Student: One phenylalanine stands out at this binding site. It sits on a strand of the target, a single-stranded DNA-binding protein, with two arginines and a glycine just before it in the chain. The binder is a 70-residue minibinder. Here are the two chains.

Target: MADNELTVANGNNFAANGANAVSHFFNTDTMDGKMALYNAMQTADKVDEHLNEPLHVTNVLAQAIEVANQETGEIDSSTRVVIHAEEGDFAAASPALAHAFGNLFAIFGTPDTWDHPLVLKVVEKKSRRGFKFYDLELVSEKDRG

Starting binder: QSHYSELNRRLLRALKEFIEGRGDEEEAVRLFEEFRRDAAEDPSPGMRELRQMTRSFFRRFEAALAAARQ

Folding the sequences together gives this model.
Amino acid sequence: MADNELTVANGNNFAANGANAVSHFFNTDTMDGKMALYNAMQTADKVDEHLNEPLHVTNVLAQAIEVANQETGEIDSSTRVVIHAEEGDFAAASPALAHAFGNLFAIFGTPDTWDHPLVLKVVEKKSRRGFKFYDLELVSEKDRG
Amino acid sequence: QSHYSELNRRLLRALKEFIEGRGDEEEAVRLFEEFRRDAAEDPSPGMRELRQMTRSFFRRFEAALAAARQ
């Protein structure tokens, strides 16, 4: 039996859990919430095909994962983030993106407290050495169309 | 797919070749030291993620280097 642990997150502990942990804000007291969590975990599309697109985000989850590094041949720890939006579910293996959501939650509160979706874009940035990573931009009311 | 720039790929290739016994130690050490300097000067989430994704590999390199210098 898999030793996965489902944890309702808050702004202080998003993606802070150990190996095999899932951090999320879905309401698992209801069947609809359980189904939404399951589908988000199982069927998300790739974020990289939807960069710079406004997403009406209503929930987020993070999974601790292991990823084969094609450049080194090593297995490395990473974080799979799944963005649950009106437009669908979108995932990336990105500790930087998880960190960005943590910062966002510290300012705006966690998804379970939002009265309305937050409209976000996932953007790609580069470090000083040119390492590509994902970050978030909030979309203003004027740009939400 | 690839988060790595050509600079980062050159570093990782040099370290991998050294670990495998066919690399140039002087070049591998030089590129690794350049990386350490860049990491000290770049607080970005991208640099942090790069360090996380390469931590075990860099440990292997350091062990191989120590063994070669015994």
């Amino acid at each position: 039996m898999a030793d996965n642990e489902l944890t309702v997150a808050n702004g202080n502990n998003f993606a802070a859990n150990g190996a095999n942990a899932v951090s999320h804000f879905f309401n698992t007291d209801t069947m609809d919430g359980k189904m939404a969590l399951y589908n988000a975990m199982q069927t998300a599309d790739k974020v990289d095909e939807h960069l710079n697109e406004p997403l009406h985000v209503t929930n987020v989850l993070a999974q601790a994962i292991e990823v084969a590094n094609q450049e080194t041949g090593e297995i490395d720890s990473s974080t799979r983030v799944v963005i649950h939006a009106e437009e669908g579910d979108f995932a990336a293996a990105s500790p930087a993106l998880a960190h960005a959501f943590g910062n966002l939650f510290a300012i705006f509160g966690t998804p379970d407290t939002w009265d309305h979706p937050l409209v976000l874009k996932v953007v790609e940035k580069k470090s000083r050495r040119g390492f590509k990573f994902y970050d978030l931009e909030l979309v203003s009311e004027k740009d939400r169309g | 797919q690839s988060h790595y720039s050509e600079l980062n790929r050159r570093l990782l290739r040099a370290l991998k070749e050294f670990i495998e016994g066919r690399g140039d130690e002087e070049e591998a050490v030089r590129l690794f030291e350049e990386f350490r300097r860049d990491a000290a000067e770049d607080p970005s989430p991208g640099m942090r993620e790069l360090r996380q994704m390469t931590r075990s590999f860099f440990r292997r390199f350091e062990a191989a280097l120590a063994a070669a210098r015994q």

How does the starting binder meet that phenylalanine?

Tutor: That residue is the target's Phe131, and the binder surrounds it with His3 and Tyr4 from its opening loop and Glu49, Leu50 and Met53 from its third helix. The target's Arg128 and Arg129 lie beside the binder's second helix, where Asp38 and Glu41 form salt bridges with them. On the other side, the target offers acidic residues: Glu71, Glu74 and Asp76. The binder's Arg60 pairs with Glu74. So there is a greasy centre, a positive flank and a negative flank.

All of this, contacts and outcomes alike, comes from computed models of the complex judged at the interface, not from experiments. Whether any of these binders really binds is unknown. I call the best design so far the parent sequence, and each mutant is compared with it.

Student: The first mutant has two replacements: aspartate in place of Asn8, on helix 1, and arginine in place of Met53, on helix 3. Asn8 hydrogen-bonds to Arg129, both side chain and backbone. Met53 packs on Phe131, and its backbone hydrogen-bonds to Asn69. Will the pair let the binder engage the target more strongly?

Tutor: Yes, more strongly, by prediction, so both replacements join the parent sequence. Asp8 now forms a salt bridge with Arg129. Arg53 still packs on Phe131 and adds a salt bridge with the target's Asp76. Each new charge faces an opposite one, which probably helps, though the pair can't tell us how much each contributes.

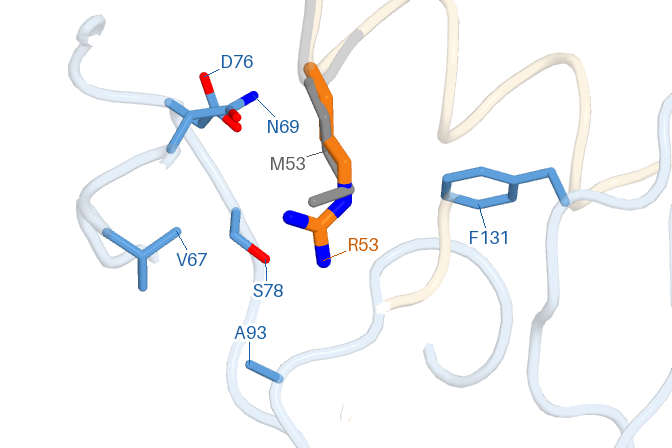
Arginine in place of Met53, with the old side chain in gray, the new one in orange and target residues, including Asn69, Asp76 and Phe131, in blue. Throughout, dashed lines are the polar contacts of just the one model drawn; the text goes by what most predictions agree on, which may be fewer bonds.

Student: Next, aspartate in place of Ser5, in the opening loop, together with asparagine in place of Asp42, in the loop after helix 2. Ser5 hydrogen-bonds to the backbone of Arg129 and packs on Gly130. Asp42 packs on Arg128 and hydrogen-bonds to its backbone. Is this mutant an upgrade?

Tutor: No, a large predicted downgrade, and the parent sequence stays as it is. The model finds no placement it can trust, so there are no new contacts to read. Asparagine gives up a negative charge next to Arg128, which may hurt, but the change at Ser5 could be just as responsible.

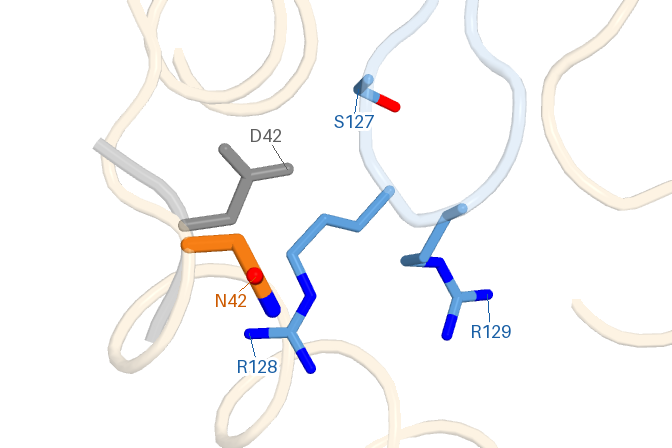
Asparagine in place of Asp42, laid onto the earlier design's pose, near the target's Ser127, Arg128 and Arg129.

Student: What about leucine in place of Phe57, on helix 3? The phenylalanine packs on the target's Thr72 and Glu74. Is any binding benefit expected from the replacement?

Tutor: None. It's a serious liability by prediction, and Phe57 stays. The mutant's pose is too uncertain to show what Leu57 would touch. Leucine is smaller and lacks the aromatic ring, so lost packing is a possible cause, but nothing in the contacts confirms it.

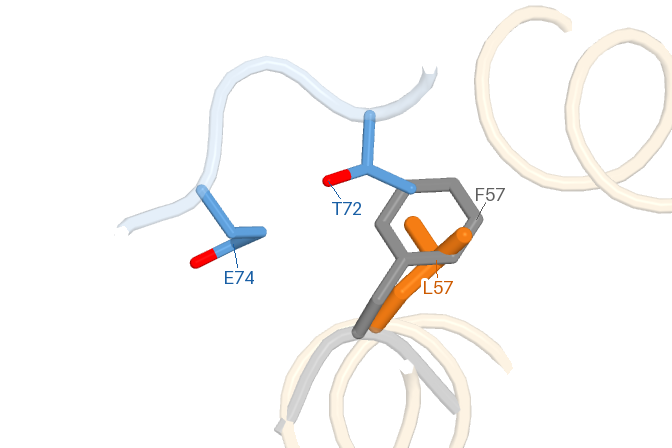
Leucine in place of Phe57, laid onto the earlier design's pose, near the target's Thr72 and Glu74.

Student: Now phenylalanine in place of Tyr4, in the opening loop, plus leucine in place of Met47, on helix 3. Tyr4 hydrogen-bonds to Asn69 and packs on Asn69, Glu71 and Phe131. Met47 packs on Arg129. Will this mutant engage the target more strongly?

Tutor: No, about as strongly, according to the prediction, so the parent sequence is unchanged. Phe4 loses the hydrogen bond but packs on the same three residues. Leu47 gives up Arg129 and only comes near Ser127, while the binder's Lys16 picks up packing on Thr72. The aromatic ring that both residues share at position 4 may be what keeps that spot working.

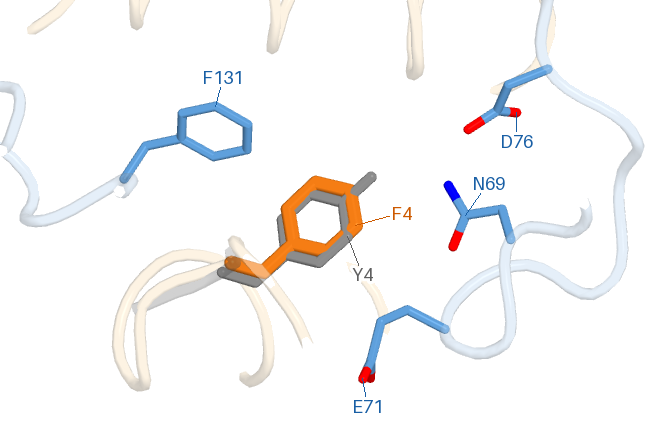
Phenylalanine in place of Tyr4, near the target's Asn69, Glu71, Asp76 and Phe131.

Student: Position 42 again, this time with glutamate in place of Asp42 and nothing else changed. The aspartate packs on Arg128 and hydrogen-bonds to its backbone. Is the longer acid an upgrade?

Tutor: Yes, a predicted upgrade, and Glu42 enters the parent sequence. It keeps both contacts with Arg128 and also packs on Ser127. The likely reason is length: the same charge with a longer reach. Nearby, Met47 gains Ser127 and Glu49 gains Ser94. Arg53 trades its contacts with Asp76 for a backbone hydrogen bond to Asn69, so the improvement doesn't depend on that earlier salt bridge.

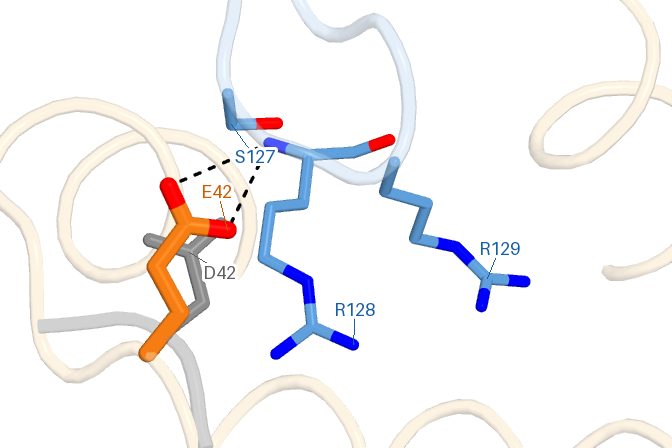
Glutamate in place of Asp42, near the target's Ser127, Arg128 and Arg129.

Student: Thr54 sits on helix 3, close to the target's Asn69 and Asp76 but with little real contact. Is there any binding benefit from tyrosine in place of Thr54?

Tutor: None. It's a marked liability in the prediction, and the parent sequence keeps its threonine. Tyr54 does pack on Asn69, and Lys16 and Arg48 gain contacts with Thr72 and His99. But Gln52 loses its hydrogen bond to the backbone of Ser77 and its packing on Pro95, and Glu49 loses Ser94. The bulky ring probably disturbs its neighbours on the helix more than its own contact repays.

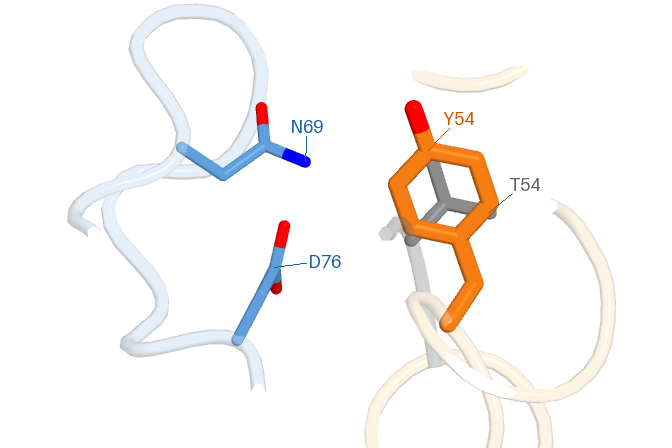
Tyrosine in place of Thr54, near the target's Asn69 and Asp76.

Student: A longer acid can also be tried on helix 1: glutamate in place of Asp8. The aspartate holds a salt bridge with Arg129. Will the mutant bind more strongly?

Tutor: No, far less strongly, the model predicts, so Asp8 remains. The charge is the same, yet the predicted complex loses its definition and no contact can be assigned to Glu8. Since size is the main difference, the extra length may fit poorly here. What serves one acidic position need not serve another.

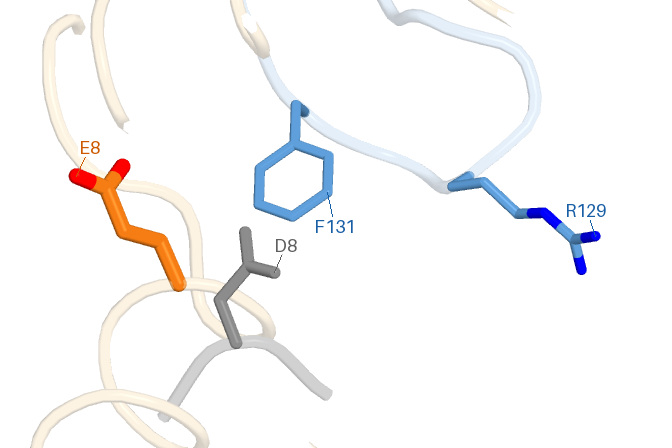
Glutamate in place of Asp8, near the target's Arg129 and Phe131.

Student: On helix 2, consider tryptophan in place of Phe35 and phenylalanine in place of Glu41. Phe35 packs on Arg129, and Glu41 has its salt bridge with Arg128. Is the more aromatic mutant an upgrade?

Tutor: No, a steep downgrade by prediction, and neither replacement is kept. No dependable pose comes out. Phenylalanine can't form the salt bridge that Glu41 makes, which is a plausible cause, but the larger ring at position 35 changes at the same time.

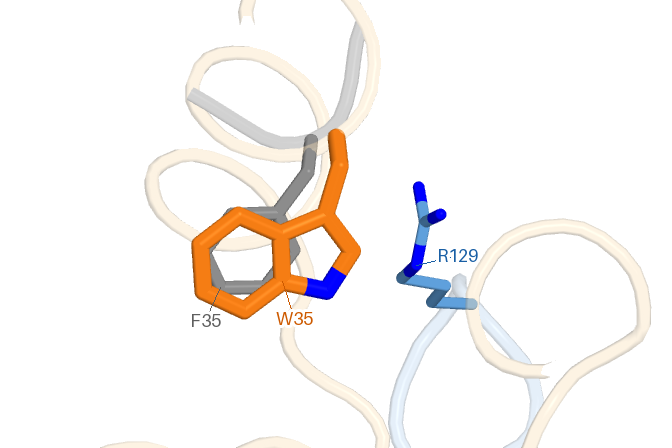
Tryptophan in place of Phe35, laid onto the earlier design's pose, near the target's Arg129.

Student: Asp38, also on helix 2, makes a salt bridge with Arg129. Is any benefit expected from serine in place of Asp38?

Tutor: None. The prediction makes it a heavy liability, and Asp38 stays. Ser38 has no lasting contact with the target, and the whole binder shifts. Arg9 loses a salt bridge with Glu71, and Met47 loses Ser127. This is a single replacement, so the drop belongs to it, and the lost negative charge opposite Arg129 is the likely reason.

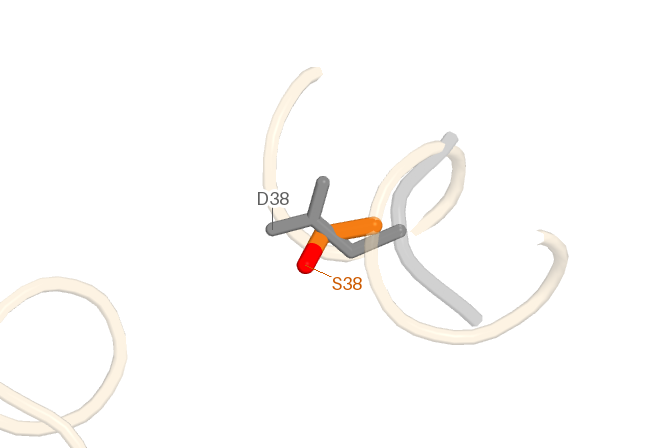
Serine in place of Asp38, with the old binder laid onto the new pose and no target residue close enough to be drawn.

Student: Ser44 lies in the loop leading into helix 3 and has no steady contact with the target. Will glutamine in place of Ser44 let the binder engage more strongly?

Tutor: No, far less strongly in the prediction, and the serine is retained. Gln44 finds no steady partner either. Arg48 gains His99, but Met47 loses Ser127, Gln52 loses its hydrogen bond to the backbone of Ser77, and Arg53 loses its packing on Phe131. A larger side chain may unsettle the start of helix 3, though these contacts don't fully explain so big a drop.

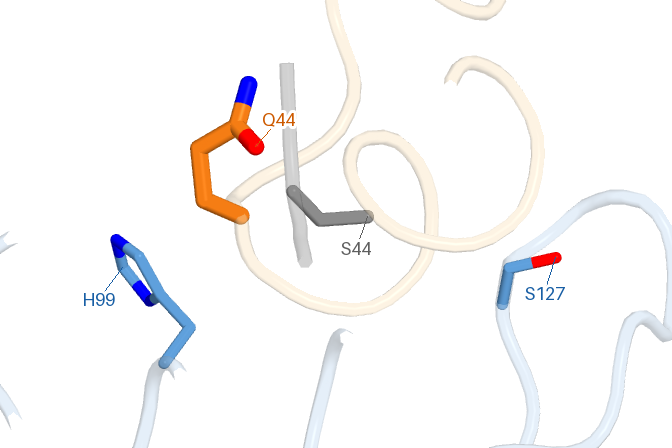
Glutamine in place of Ser44, near the target's His99 and Ser127.

Student: Back to helix 2, with glutamate in place of Phe35 and glutamine in place of Glu41. The old pair packs on Arg129 and bridges to Arg128. Moving the negative charge along the helix sounds reasonable. Is it an upgrade?

Tutor: No, a severe downgrade, as modelled, so Phe35 and Glu41 both stay. Again the pose can't be relied on. Glutamine is close to glutamate in size but carries no charge, so a lost salt bridge with Arg128 may matter. The new acid at position 35 may be a problem too, and this mutant doesn't separate them.

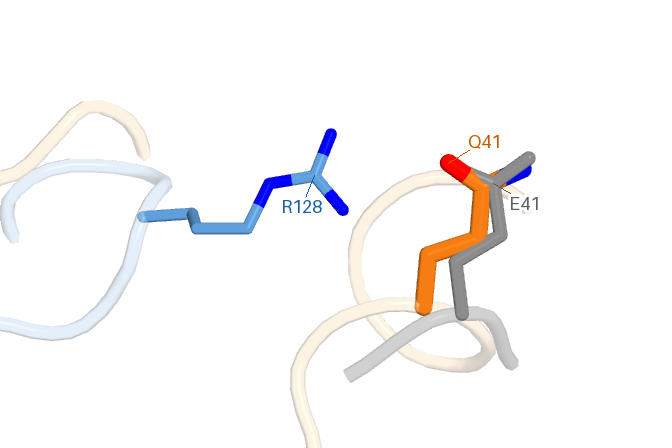
Glutamine in place of Glu41, laid onto the earlier design's pose, near the target's Arg128.

Student: Glu49, on helix 3, looks busy. It hydrogen-bonds to Ser94 and to the backbone of Ala96, and packs on Ser94, Pro95, Ala96 and Phe131. Is there any benefit from lysine in place of Glu49?

Tutor: None. It's a major liability by prediction, and the glutamate remains. No credible arrangement survives in which to place Lys49. The replacement reverses the charge at a crowded point, and lysine probably can't reproduce the hydrogen bonds glutamate makes there.

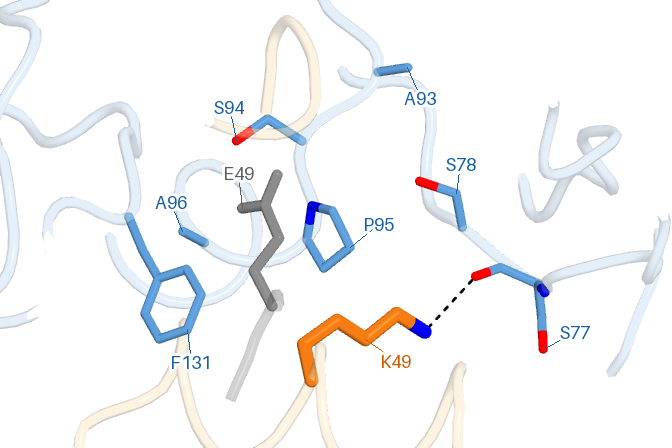
Lysine in place of Glu49, near target residues including Ser94, Pro95, Ala96 and Phe131.

Student: Position 44 once more, now with glutamate in place of Ser44. The serine still touches nothing steadily, and the arginines are not far along the chain from Ser127. Will an acid here strengthen the engagement?

Tutor: No, the binder is predicted to engage far less strongly, and Ser44 stays. Glu44 makes no steady contact. Glu42 loses its packing on Ser127, and Ser56 loses its packing on Glu74. Those losses look small beside the outcome, so the contacts leave much unexplained. Size is one suspect, since glutamine and glutamate are both larger than serine.

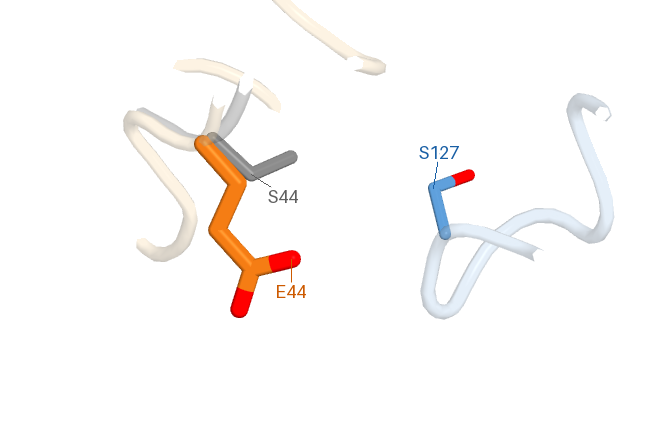
Glutamate in place of Ser44, near the target's Ser127.

Student: Leucine in place of Phe57 comes up again, but the parent sequence now has Glu42 where it had Asp42 before. Phe57 still packs on Thr72 and Glu74. Is it an upgrade this time?

Tutor: Yes, a predicted upgrade, and Leu57 joins the parent sequence. Leu57 packs on Thr72 but no longer on Glu74. Lys16 gains packing on Thr72, while Glu49 loses Ser94. The smaller side chain may leave room for Lys16. Why the same replacement fares so differently in the two parents isn't clear from the contacts, and it's a reminder that a verdict on one residue depends on the rest of the design.

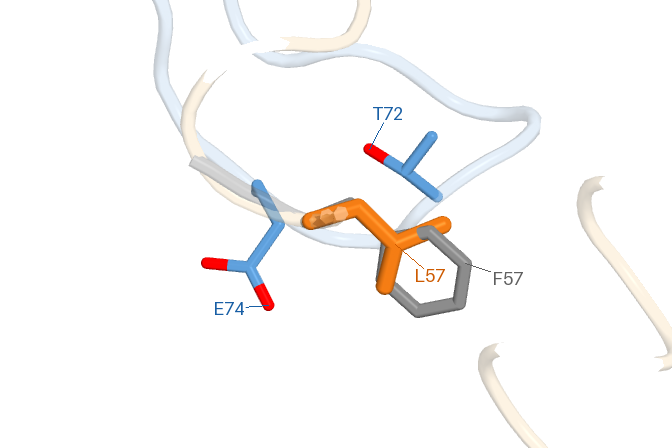
Leucine in place of Phe57, near the target's Thr72 and Glu74.

Student: Now two acids go at once: alanine in place of Glu41 and phenylalanine in place of Glu42. Glu41 bridges to Arg128. Glu42 packs on Ser127 and Arg128 and hydrogen-bonds to the Arg128 backbone. Is any benefit predicted?

Tutor: None. The mutant carries a large predicted liability, and both glutamates stay. Ala41 only comes near Ala96, and Phe42 turns to pack on the target's Phe133. Lys16 loses Thr72, and Pro45 loses Ala96 and His99. Removing two negative charges beside Arg128 is the likely trouble, with no way to divide the blame.

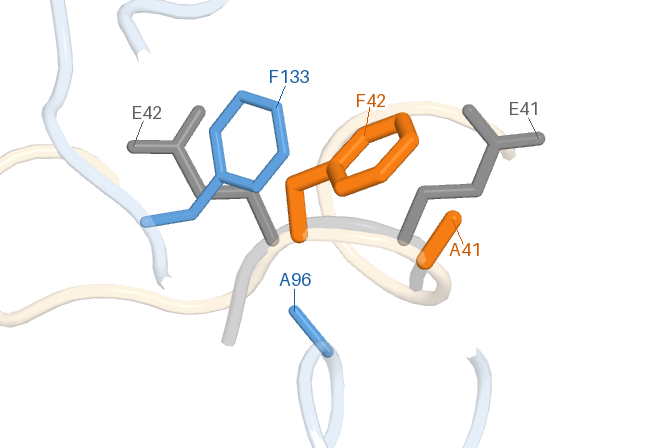
Phenylalanine in place of Glu42 and alanine in place of Glu41, with the old binder laid onto the new pose, near the target's Ala96 and Phe133.

Student: On helix 3, take leucine in place of Arg55 and alanine in place of Leu57. Arg55 merely comes near Asp76 and Ser77, while Leu57 packs on Thr72. Will this engage the target more strongly?

Tutor: No, far less strongly, by prediction, and the parent sequence holds. The model can't place the mutant reliably. Alanine is probably too small to replace leucine's packing on Thr72, but losing a positive charge near Asp76 could also contribute.

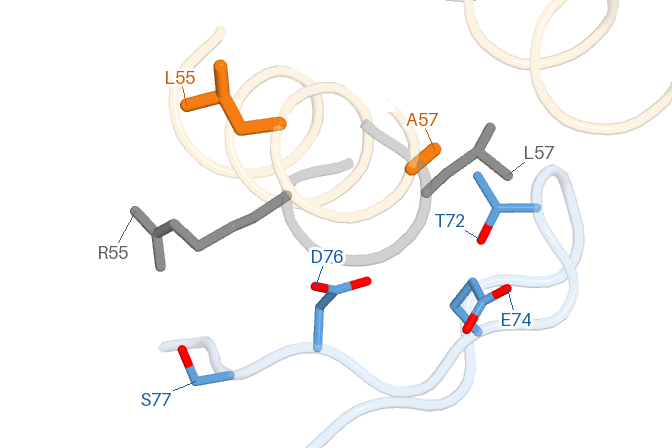
Alanine in place of Leu57 and leucine in place of Arg55, laid onto the earlier design's pose, near the target's Thr72, Glu74, Asp76 and Ser77.

Student: Near the very start of the chain, Ser2 comes close to Lys132 without properly engaging it. Is lysine in place of Ser2 an upgrade?

Tutor: No, more of a sidegrade, the prediction says, so Ser2 stays. Lys2 is also only loosely near Lys132. With so little contact before or after, there is little for the replacement to change.

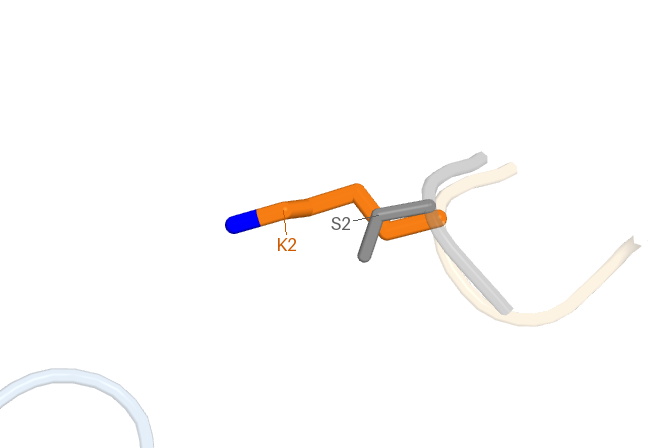
Lysine in place of Ser2, with no target residue close enough to be drawn.

Student: Consider lysine in place of Ser5 along with lysine in place of Leu11, on helix 1. Ser5 hydrogen-bonds to the backbone of Arg129 and packs on Gly130, and Leu11 just approaches Arg129. Is there any binding benefit?

Tutor: None. It's a strong liability in the prediction, and neither lysine is kept. The pose is again too uncertain to read. Two positive charges arriving near Arg129 would be expected to repel it, though either one alone might be enough.

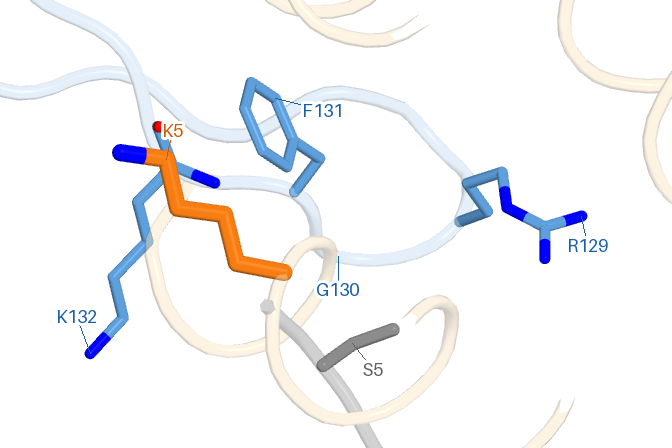
Lysine in place of Ser5, laid onto the earlier design's pose, near the target's Arg129, Gly130, Phe131 and Lys132.

Student: So which design stands as the overall best?

Tutor: The parent sequence carrying Asp8, Glu42, Arg53 and Leu57. It is predicted to be far better than the starting binder.

Final binder: QSHYSELDRRLLRALKEFIEGRGDEEEAVRLFEEFRRDAAEEPSPGMRELRQRTRSLFRRFEAALAAARQ

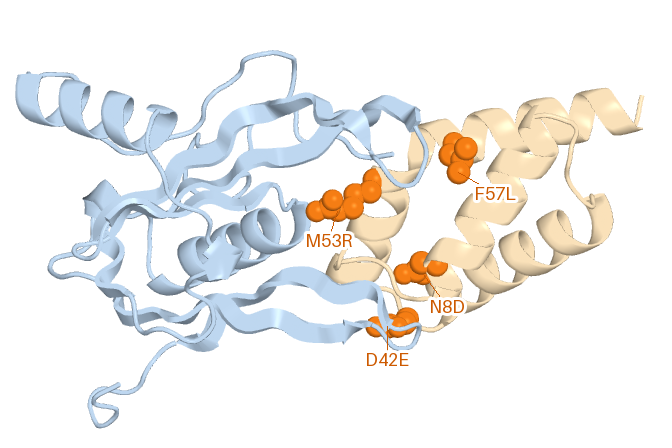
The whole final complex, with the target in pale blue, the binder in pale orange and the side chains that differ from the start as orange spheres.

Student: What does this target want from a binder, then?

Tutor: Around Arg128 and Arg129, the predictions favor acids of the right length. Position 8 suits aspartate, and glutamate there does badly. Position 42 suits glutamate better than aspartate. Asp38 should keep its charge, since serine alone is costly. Glu41 probably should too, although every mutant that removes its charge also changes a neighbour. Phe35 is best left alone, with the same caveat.

Around Phe131, they favor packing from His3, Tyr4, Leu50 and Arg53. An aromatic residue at position 4 seems to be enough, as phenylalanine does about as well there in a paired mutant. Glu49, which joins this cluster and reaches Ser94 and Ala96, should stay acidic, and lysine is to be avoided.

Toward Thr72 and Glu74, position 57 favors leucine in the final setting. Alanine looks too small, though it was only seen alongside a change at Arg55. Arg60 and Arg9 face Glu74 and Glu71, so positive charge makes sense there, but neither was varied.

The last lesson is restraint. Positions 44 and 54 touch little, yet larger side chains there are predicted to cost a great deal, so serine and threonine should stay. Ser5 also looks best small and uncharged, though both of its replacements came with a partner. Avoid adding positive charge beside the arginines, avoid bulk where helix 3 begins and along its face, and retest a replacement when its surroundings change.